Designing a minibinder against a mycobacterial polyketide cyclase

A tryptophan on a β-strand is the landmark of this site, offering a broad aromatic face to an approaching helix. It belongs to a Mycobacterium protein annotated as a polyketide cyclase / dehydrase and lipid transport protein. Our binding calls rest on predicted interfaces, so structures and outcomes alike are computed, not measured.

Here is the target: MSSLVGGLVSPAAIRASVTEYDGRDEAATAWTVYAVTGTALAYVDVAFDQRDYTLEVERDVPMYRGQYANATVRAAWVRPLHRITELTIGERGLTEHGRWVFAAKVWFADVAEPVALPDQTRIYNEHQLDRVDALLHAIRDAIGAAPG

Here is our 90-residue starting binder: MSILVYEREAYSKKSVLEKVGKYINNSPKLPLDLFALDDDTIYLLADLGDKTLLIAIRFEGDKVKVYVEEGPEDFDEEEVYEAFKEIFKQ

A model of the two together, with the target as the first chain:
């Protein structure tokens, strides 16, 4: 039994979240999930090899009963927000409507690799941009809040 | 609670995940997040603005069934139904 974000955080505690799906590589169709609570950032990166079911079709015809997908969890962690040392902005842009978009990274104390947040410069969907903005806002608020 | 809001003939779990993923990427009226995976269940969170629903897509026999497992009991069942009708038409 795989319990991804649900094994890491309670749904009631989530203040902001973003899910991305990348189906371009059938050998590793990828799901990336970010969730922020009042105290933590949760991250999951899971991939599926859809080539094992290359006969699957986009038609409304039942082919397999109760078939289960095999998942490879490439990352799954929860880190306290108070351990964030830096939020850095890399690439920036303006949309045609004058909206700022960013590629941001979050740095945690004693972790060598930063966490890349969803790259807004590659998102064209306004609702998804809003969700990333909410994620960024929740992280900024957490960094700005004094502990205790 | 466990309220059945949609059901149909089974697709594979892979096909269902693809349909959900495409829906999430394409400006859905019902914002969804992948929350958890189980052998026979995909768990999603649905954002209804002032409410959050925990949704389970369960593979039961020859059927795929969509349940609301947690959330306010006064959620709009029709909104969830219409979203999954759209997801499974693709």
């Amino acid at each position: 039994m795989s319990s991804l974000v649900g094994g890491l955080v309670s749904p009631a505690a989530i203040r902001a979240s973003v899910t991305e799906y990348d189906g371009r590589d059938e050998a590793a169709t990828a799901w990336t999930v970010y969730a922020v609570t009042g105290t933590a950032l949760a991250y999951v990166d899971v991939a599926f090899d859809q080539r094992d079911y290359t006969l699957e079709v986009e038609r409304d015809v039942p082919m397999y009963r109760g078939q289960y997908a095999n998942a490879t969890v490439r990352a799954a962690w929860v880190r306290p927000l108070h351990r964030i040392t830096e939020l850095t902005i890399g690439e920036r842009g303006l949309t045609e409507h004058g909206r700022w978009v960013f590629a941001a990274k979050v740095w945690f104390a004693d972790v060598a690799e930063p966490v890349a947040l969803p790259d807004q410069t590659r998102i064209y969907n306004e609702h998804q941009l809003d969700r990333v903005d909410a994620l960024l806002h929740a992280i900024r608020d957490a960094i700005g809040a004094a502990p205790g | 609670m466990s309220i059945l809001v949609y059901e149909r003939e089974a697709y594979s779990k892979k096909s269902v995940l693809e349909k959900v993923g495409k829906y999430i990427n394409n400006s859905p009226k019902l914002p969804l997040d992948l929350f958890a995976l189980d052998d026979d269940t995909i768990y999603l969170l649905a954002d209804l603005g002032d409410k959050t629903l925990l949704i389970a897509i369960r593979f039961e026999g020859d059927k795929v069934k969509v349940y609301v497992e947690e959330g306010p009991e006064d959620f709009d069942e029709e909104e969830v139904y219409e979203a999954f009708k759209e997801i499974f038409k693709q």

The binder's first helix lies against that tryptophan, target W31, while its second strand runs alongside target T19 and the N-terminal segment. Substitutions are always in the binder, and the residues they touch are the target's. We compare each mutant with the parent, the best design so far.

1. We begin with Y11R/L32R. Y11 rests against target D60, and L32 hydrogen-bonds through its backbone to R131. This mutant is expected to be a weaker binder. The pose shifts, R32 bonds to S17, and binder D33 loses its salt bridge to R131. Placing one arginine against another may disturb that pairing, though Y11R could also contribute.

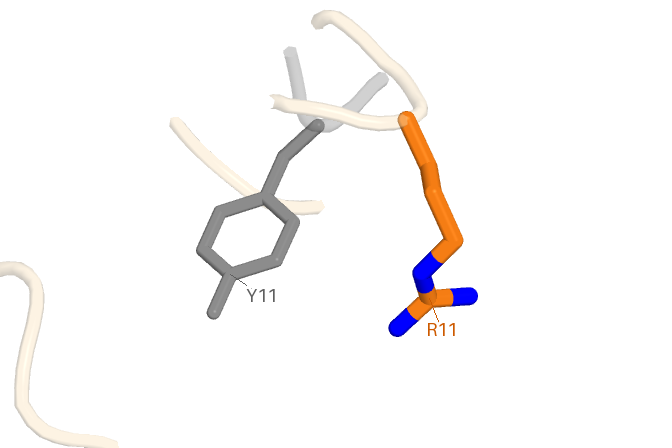
Y11R, with the old binder laid onto the new pose and no target residue near enough to draw; close-ups show old side chains gray, new ones orange and target residues blue. The close-ups each come from a single predicted structure, whose polar contacts are dashed; some don't hold up in repeat predictions, and the text doesn't count them.

2. In S12H/L34S, the serine we replace touches target E56, while L34 leans on W31 and makes a backbone bond to T19. The pair is predicted to be harmful. No reliable pose emerges, but a small polar serine plausibly leaves the tryptophan poorly covered.

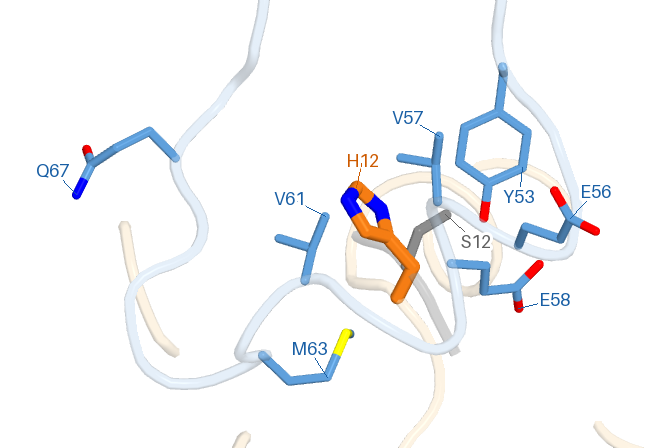
S12H near target Y53, E56 and E58.

3. Next comes D33I/D62N. D33 hydrogen-bonds to target S17 and T19 and forms the salt bridge with R131; D62 has no lasting contact. The result is computed to be unfavorable. In a shifted pose, I33 touches S17, T19 and V33, but a hydrocarbon side chain cannot replace the carboxylate's bonds, which is the likely cost.

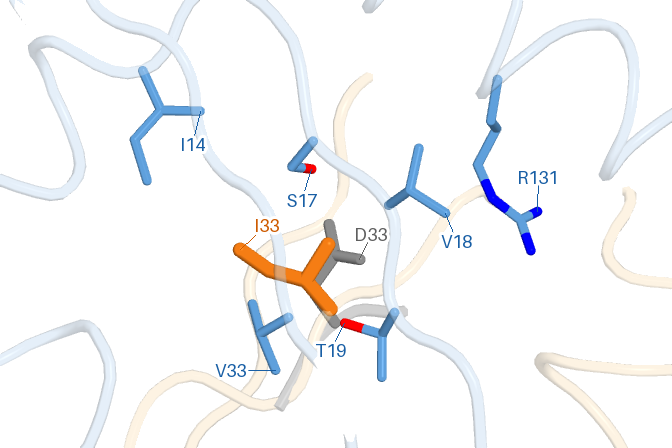
D33I with target S17, T19, V33 and R131.

4. G21V/N26I alters the helix, where G21 grazes target Y21 and W31, and N26 grazes N125. We expect a much weaker binder. The complex cannot be placed with confidence. Valine may crowd the aromatic rings where glycine leaves room, although neither substitution is tested alone.

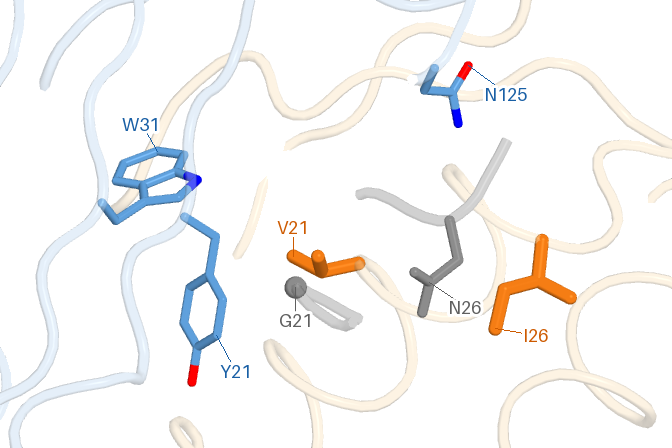
G21V/N26I with target Y21, W31 and N125.

5. L34I changes only the leucine lying against target W31. It is predicted to be harmful. There is no dependable pose to inspect; since isoleucine is just as hydrophobic, its branching near the backbone may be the difficulty.

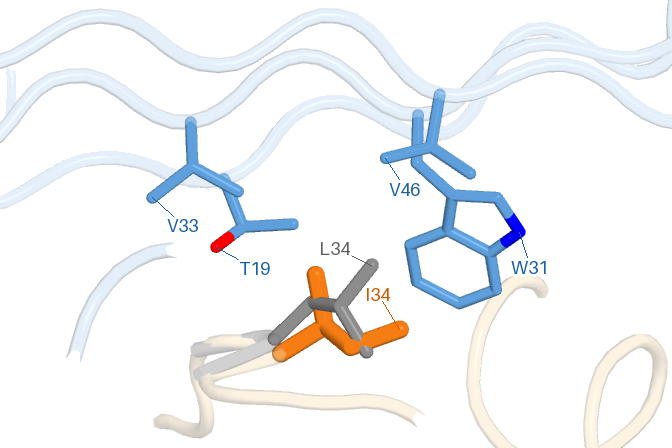
L34I among target T19, W31, V33 and V46.

6. With N25I, we replace an asparagine that touches target Y21 and bonds to its backbone. The substitution is predicted to be harmless, without a gain, so we keep the parent. The pose moves, and I25 still touches Y21 while its backbone bonds to N125. The original hydrogen bond appears dispensable.

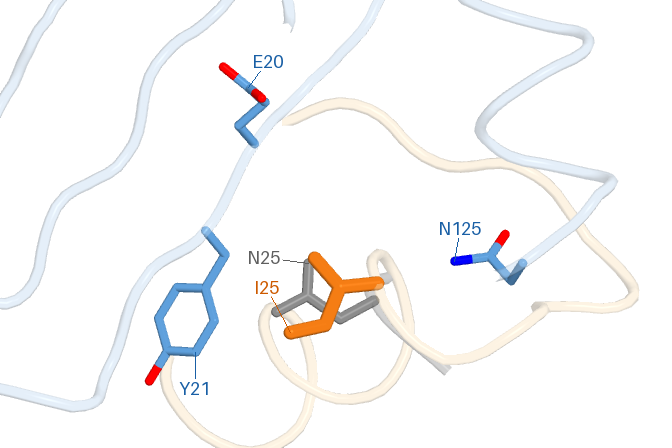
N25I beside target E20, Y21 and N125.

7. R8S/L45V pairs R8, which has no regular partner, with L45, which sits against target P11. Predicted binding is essentially unchanged, and the parent stays. Despite a shifted pose, V45 still reaches P11, suggesting that a smaller hydrophobic side chain suffices.

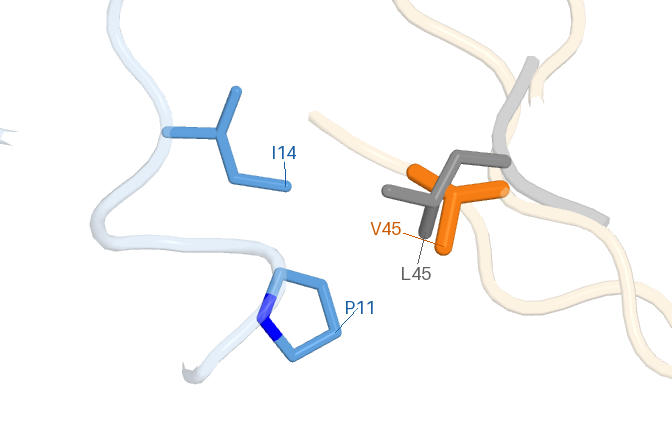
L45V next to target P11 and I14.

8. Now consider K22E/L34W. K22 only brushes target Y21, while L34 contacts W31. The combination is computed to be unfavorable. No convincing pose is found. Tryptophan may be too bulky for the leucine's space, though the charge reversal could matter too.

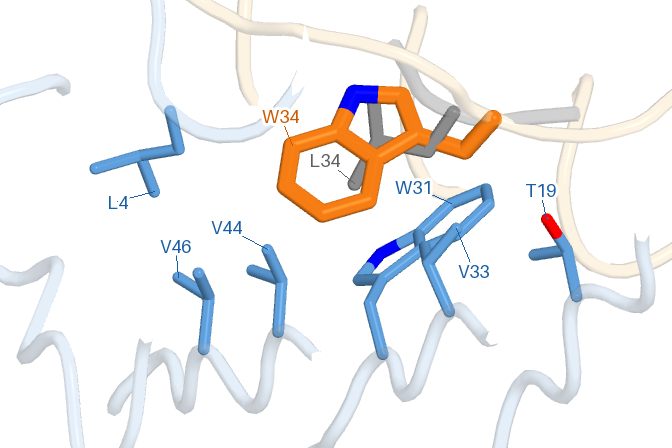
L34W with target L4, T19, W31 and V46.

9. S27D/D33I changes a serine skimming target N125 and the aspartate bonded to S17, T19 and R131. A weaker binder is expected. D27 settles against N125, but I33 retains only S17, and binder L32 loses its backbone bond to R131. Both D33I mutants lose these polar links, pointing to the aspartate as their likely organizer.

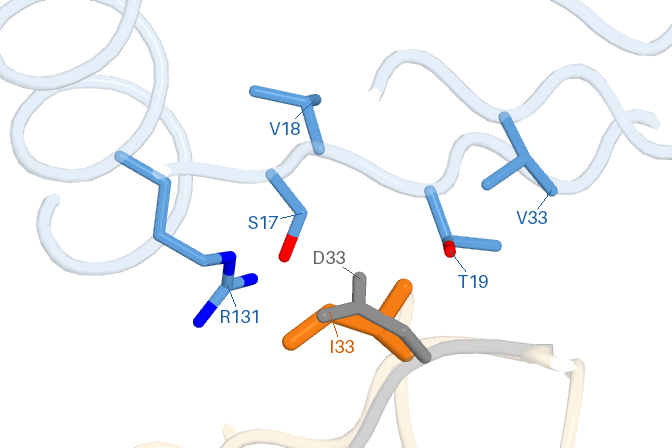
D33I facing target S17, T19 and R131.

10. L32G/F35E takes two strand residues: L32, backbone-bonded to target R131, and F35, which pairs its backbone with V5 and G6 and covers them and P11. This is predicted to be very harmful. The pose is unresolved. Glutamate probably suits that nonpolar patch badly, and glycine may loosen the strand.

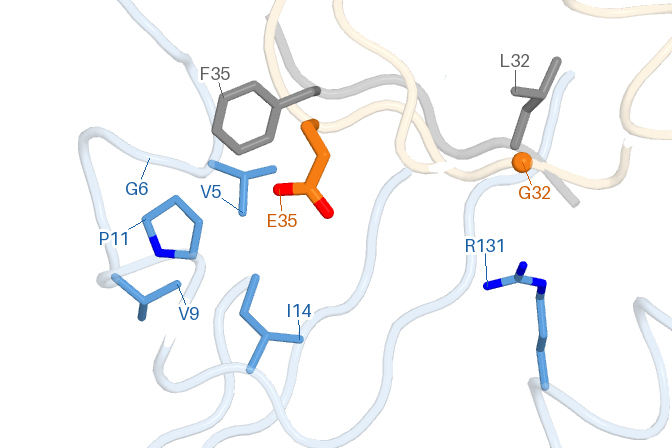
L32G/F35E with target V5, G6, P11 and R131.

11. N26L replaces an asparagine at the fringe of target N125. It is predicted to be harmless but no help, and we leave it behind. Leucine makes equally slight contact. Tolerance of a hydrophobic residue here hints that G21V was the larger problem in mutant 4.

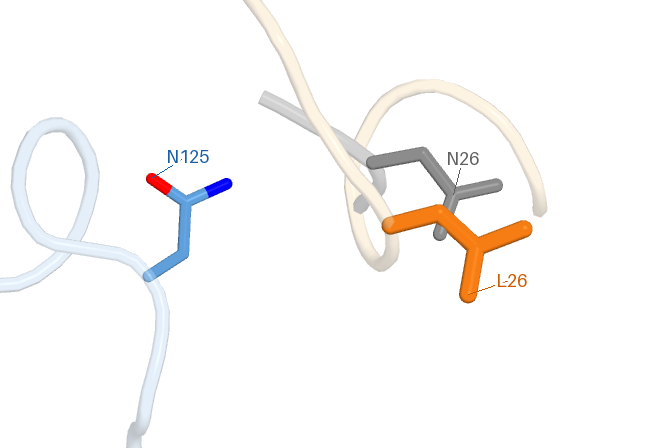
N26L near target N125.

12. R8K/L34I combines a position lacking steady contact with the leucine on target W31. The outcome is computed to be unfavorable. This time we have a pose: I34 touches L4 and W31 and keeps the T19 backbone bond, but binder I24 loses W31. Isoleucine may disturb how helix and strand share the ring.

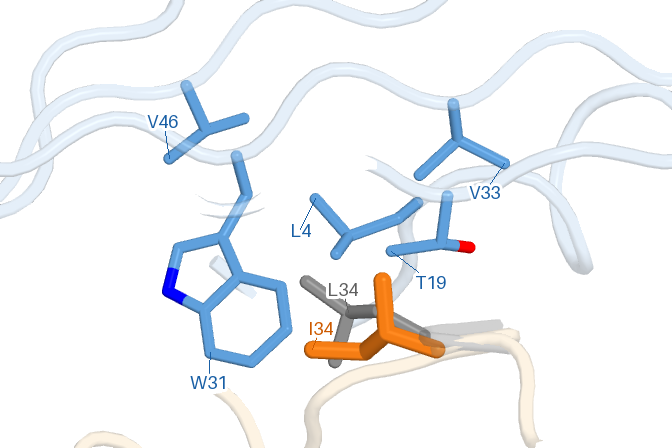
L34I with target L4, T19 and W31.

13. A36G removes a methyl group that lightly touches target S3, L4 and G6. The mutant is expected to be a stronger binder and becomes the parent. The pose shifts, with G36 brushing S2, S3 and L4. These contacts do not explain the gain; perhaps glycine lets the target's N-terminal segment settle more comfortably.

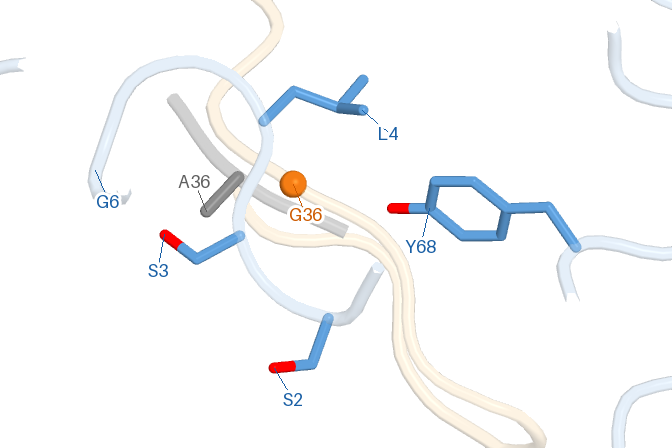
A36G alongside target S2, S3, L4 and G6.

14. On that parent, D33H/F35E replaces the aspartate bridging to target R131 and the phenylalanine covering V5, G6 and P11. It is computed to be strongly unfavorable. No trustworthy pose remains. Losing a salt bridge and a hydrophobic contact together is a plausible cause, but we cannot divide the blame.

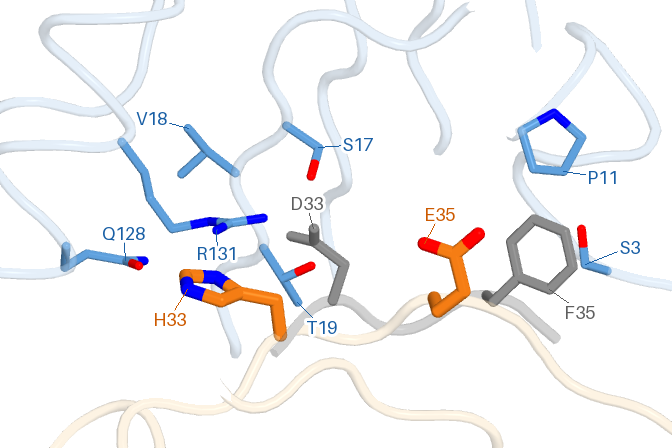
D33H/F35E with target P11, S17, T19 and R131.

15. In K14L/D38R, the outgoing lysine lies against target Q50 and Y53, and the aspartate against S2. The pair is predicted to be helpful, so we carry both forward. L14 keeps those neighbors and adds F48, while R38 only skims M1, S2 and Y68. Elsewhere, binder P31 gains H127 and L37 gains L4, though S27 loses a bond to N125. Leucine plausibly suits the aromatic surface, but its contribution is not isolated.

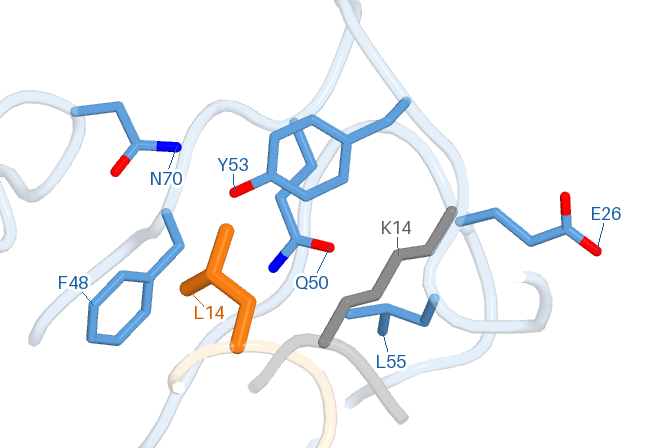
K14L beside target F48, Q50 and Y53.

16. E18N/P28D changes a glutamate resting on target Y21 and a proline grazing N125 and H127. We expect a stronger binder, and it becomes the parent. N18 hydrogen-bonds to Y21 and Q50, while D28 lies against H127 and bonds to it through the backbone. Asparagine can both donate and accept hydrogen bonds, and removing proline frees a backbone NH, so either substitution could help.

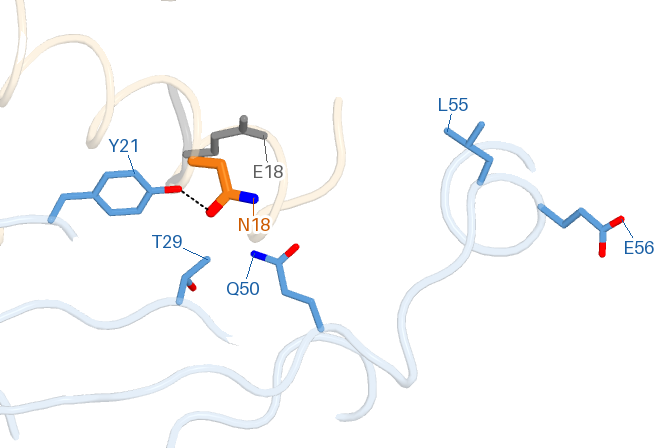
E18N with target Y21 and Q50.

Our best design carries K14L/E18N/P28D/A36G/D38R. It has a confidently modelled interface and is expected to be a much stronger binder than the start.

Its sequence is: MSILVYEREAYSKLSVLNKVGKYINNSDKLPLDLFGLRDDTIYLLADLGDKTLLIAIRFEGDKVKVYVEEGPEDFDEEEVYEAFKEIFKQ

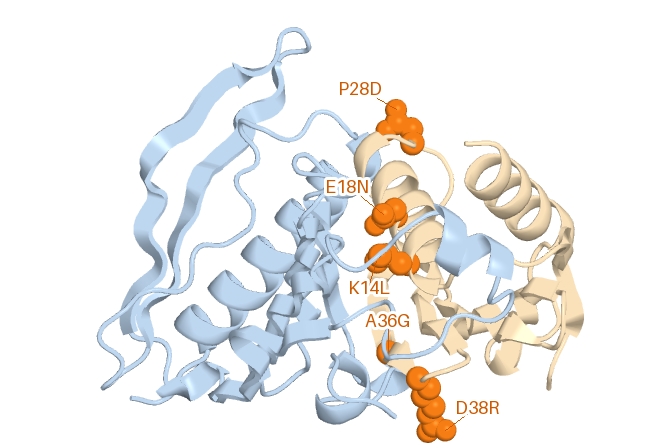
The final complex, with target pale blue, binder pale orange and side chains that differ from the start as orange spheres.

So what does this target want? The predictions favor a hydrophobic cover for target W31, supplied by binder L17, V20, I24 and especially L34, where even isoleucine falls short. They favor keeping binder D33 for target S17, T19 and R131, and F35 for the nonpolar patch at V5, G6 and P11. Glycine is preferred to alanine at binder position 36, and probably worth keeping at 21.

Around that core, the models favor leucine at binder position 14 near target F48, asparagine at 18 between Y21 and Q50, aspartate at 28 and arginine at 38, though these arrive in pairs. Binder positions 25, 26 and 45 tolerate the hydrophobic replacements tried. The predictions argue against reshaping L34, removing the carboxylate at 33 or putting one at 35, and suggest caution with a positive charge at 32, beside the target's R131.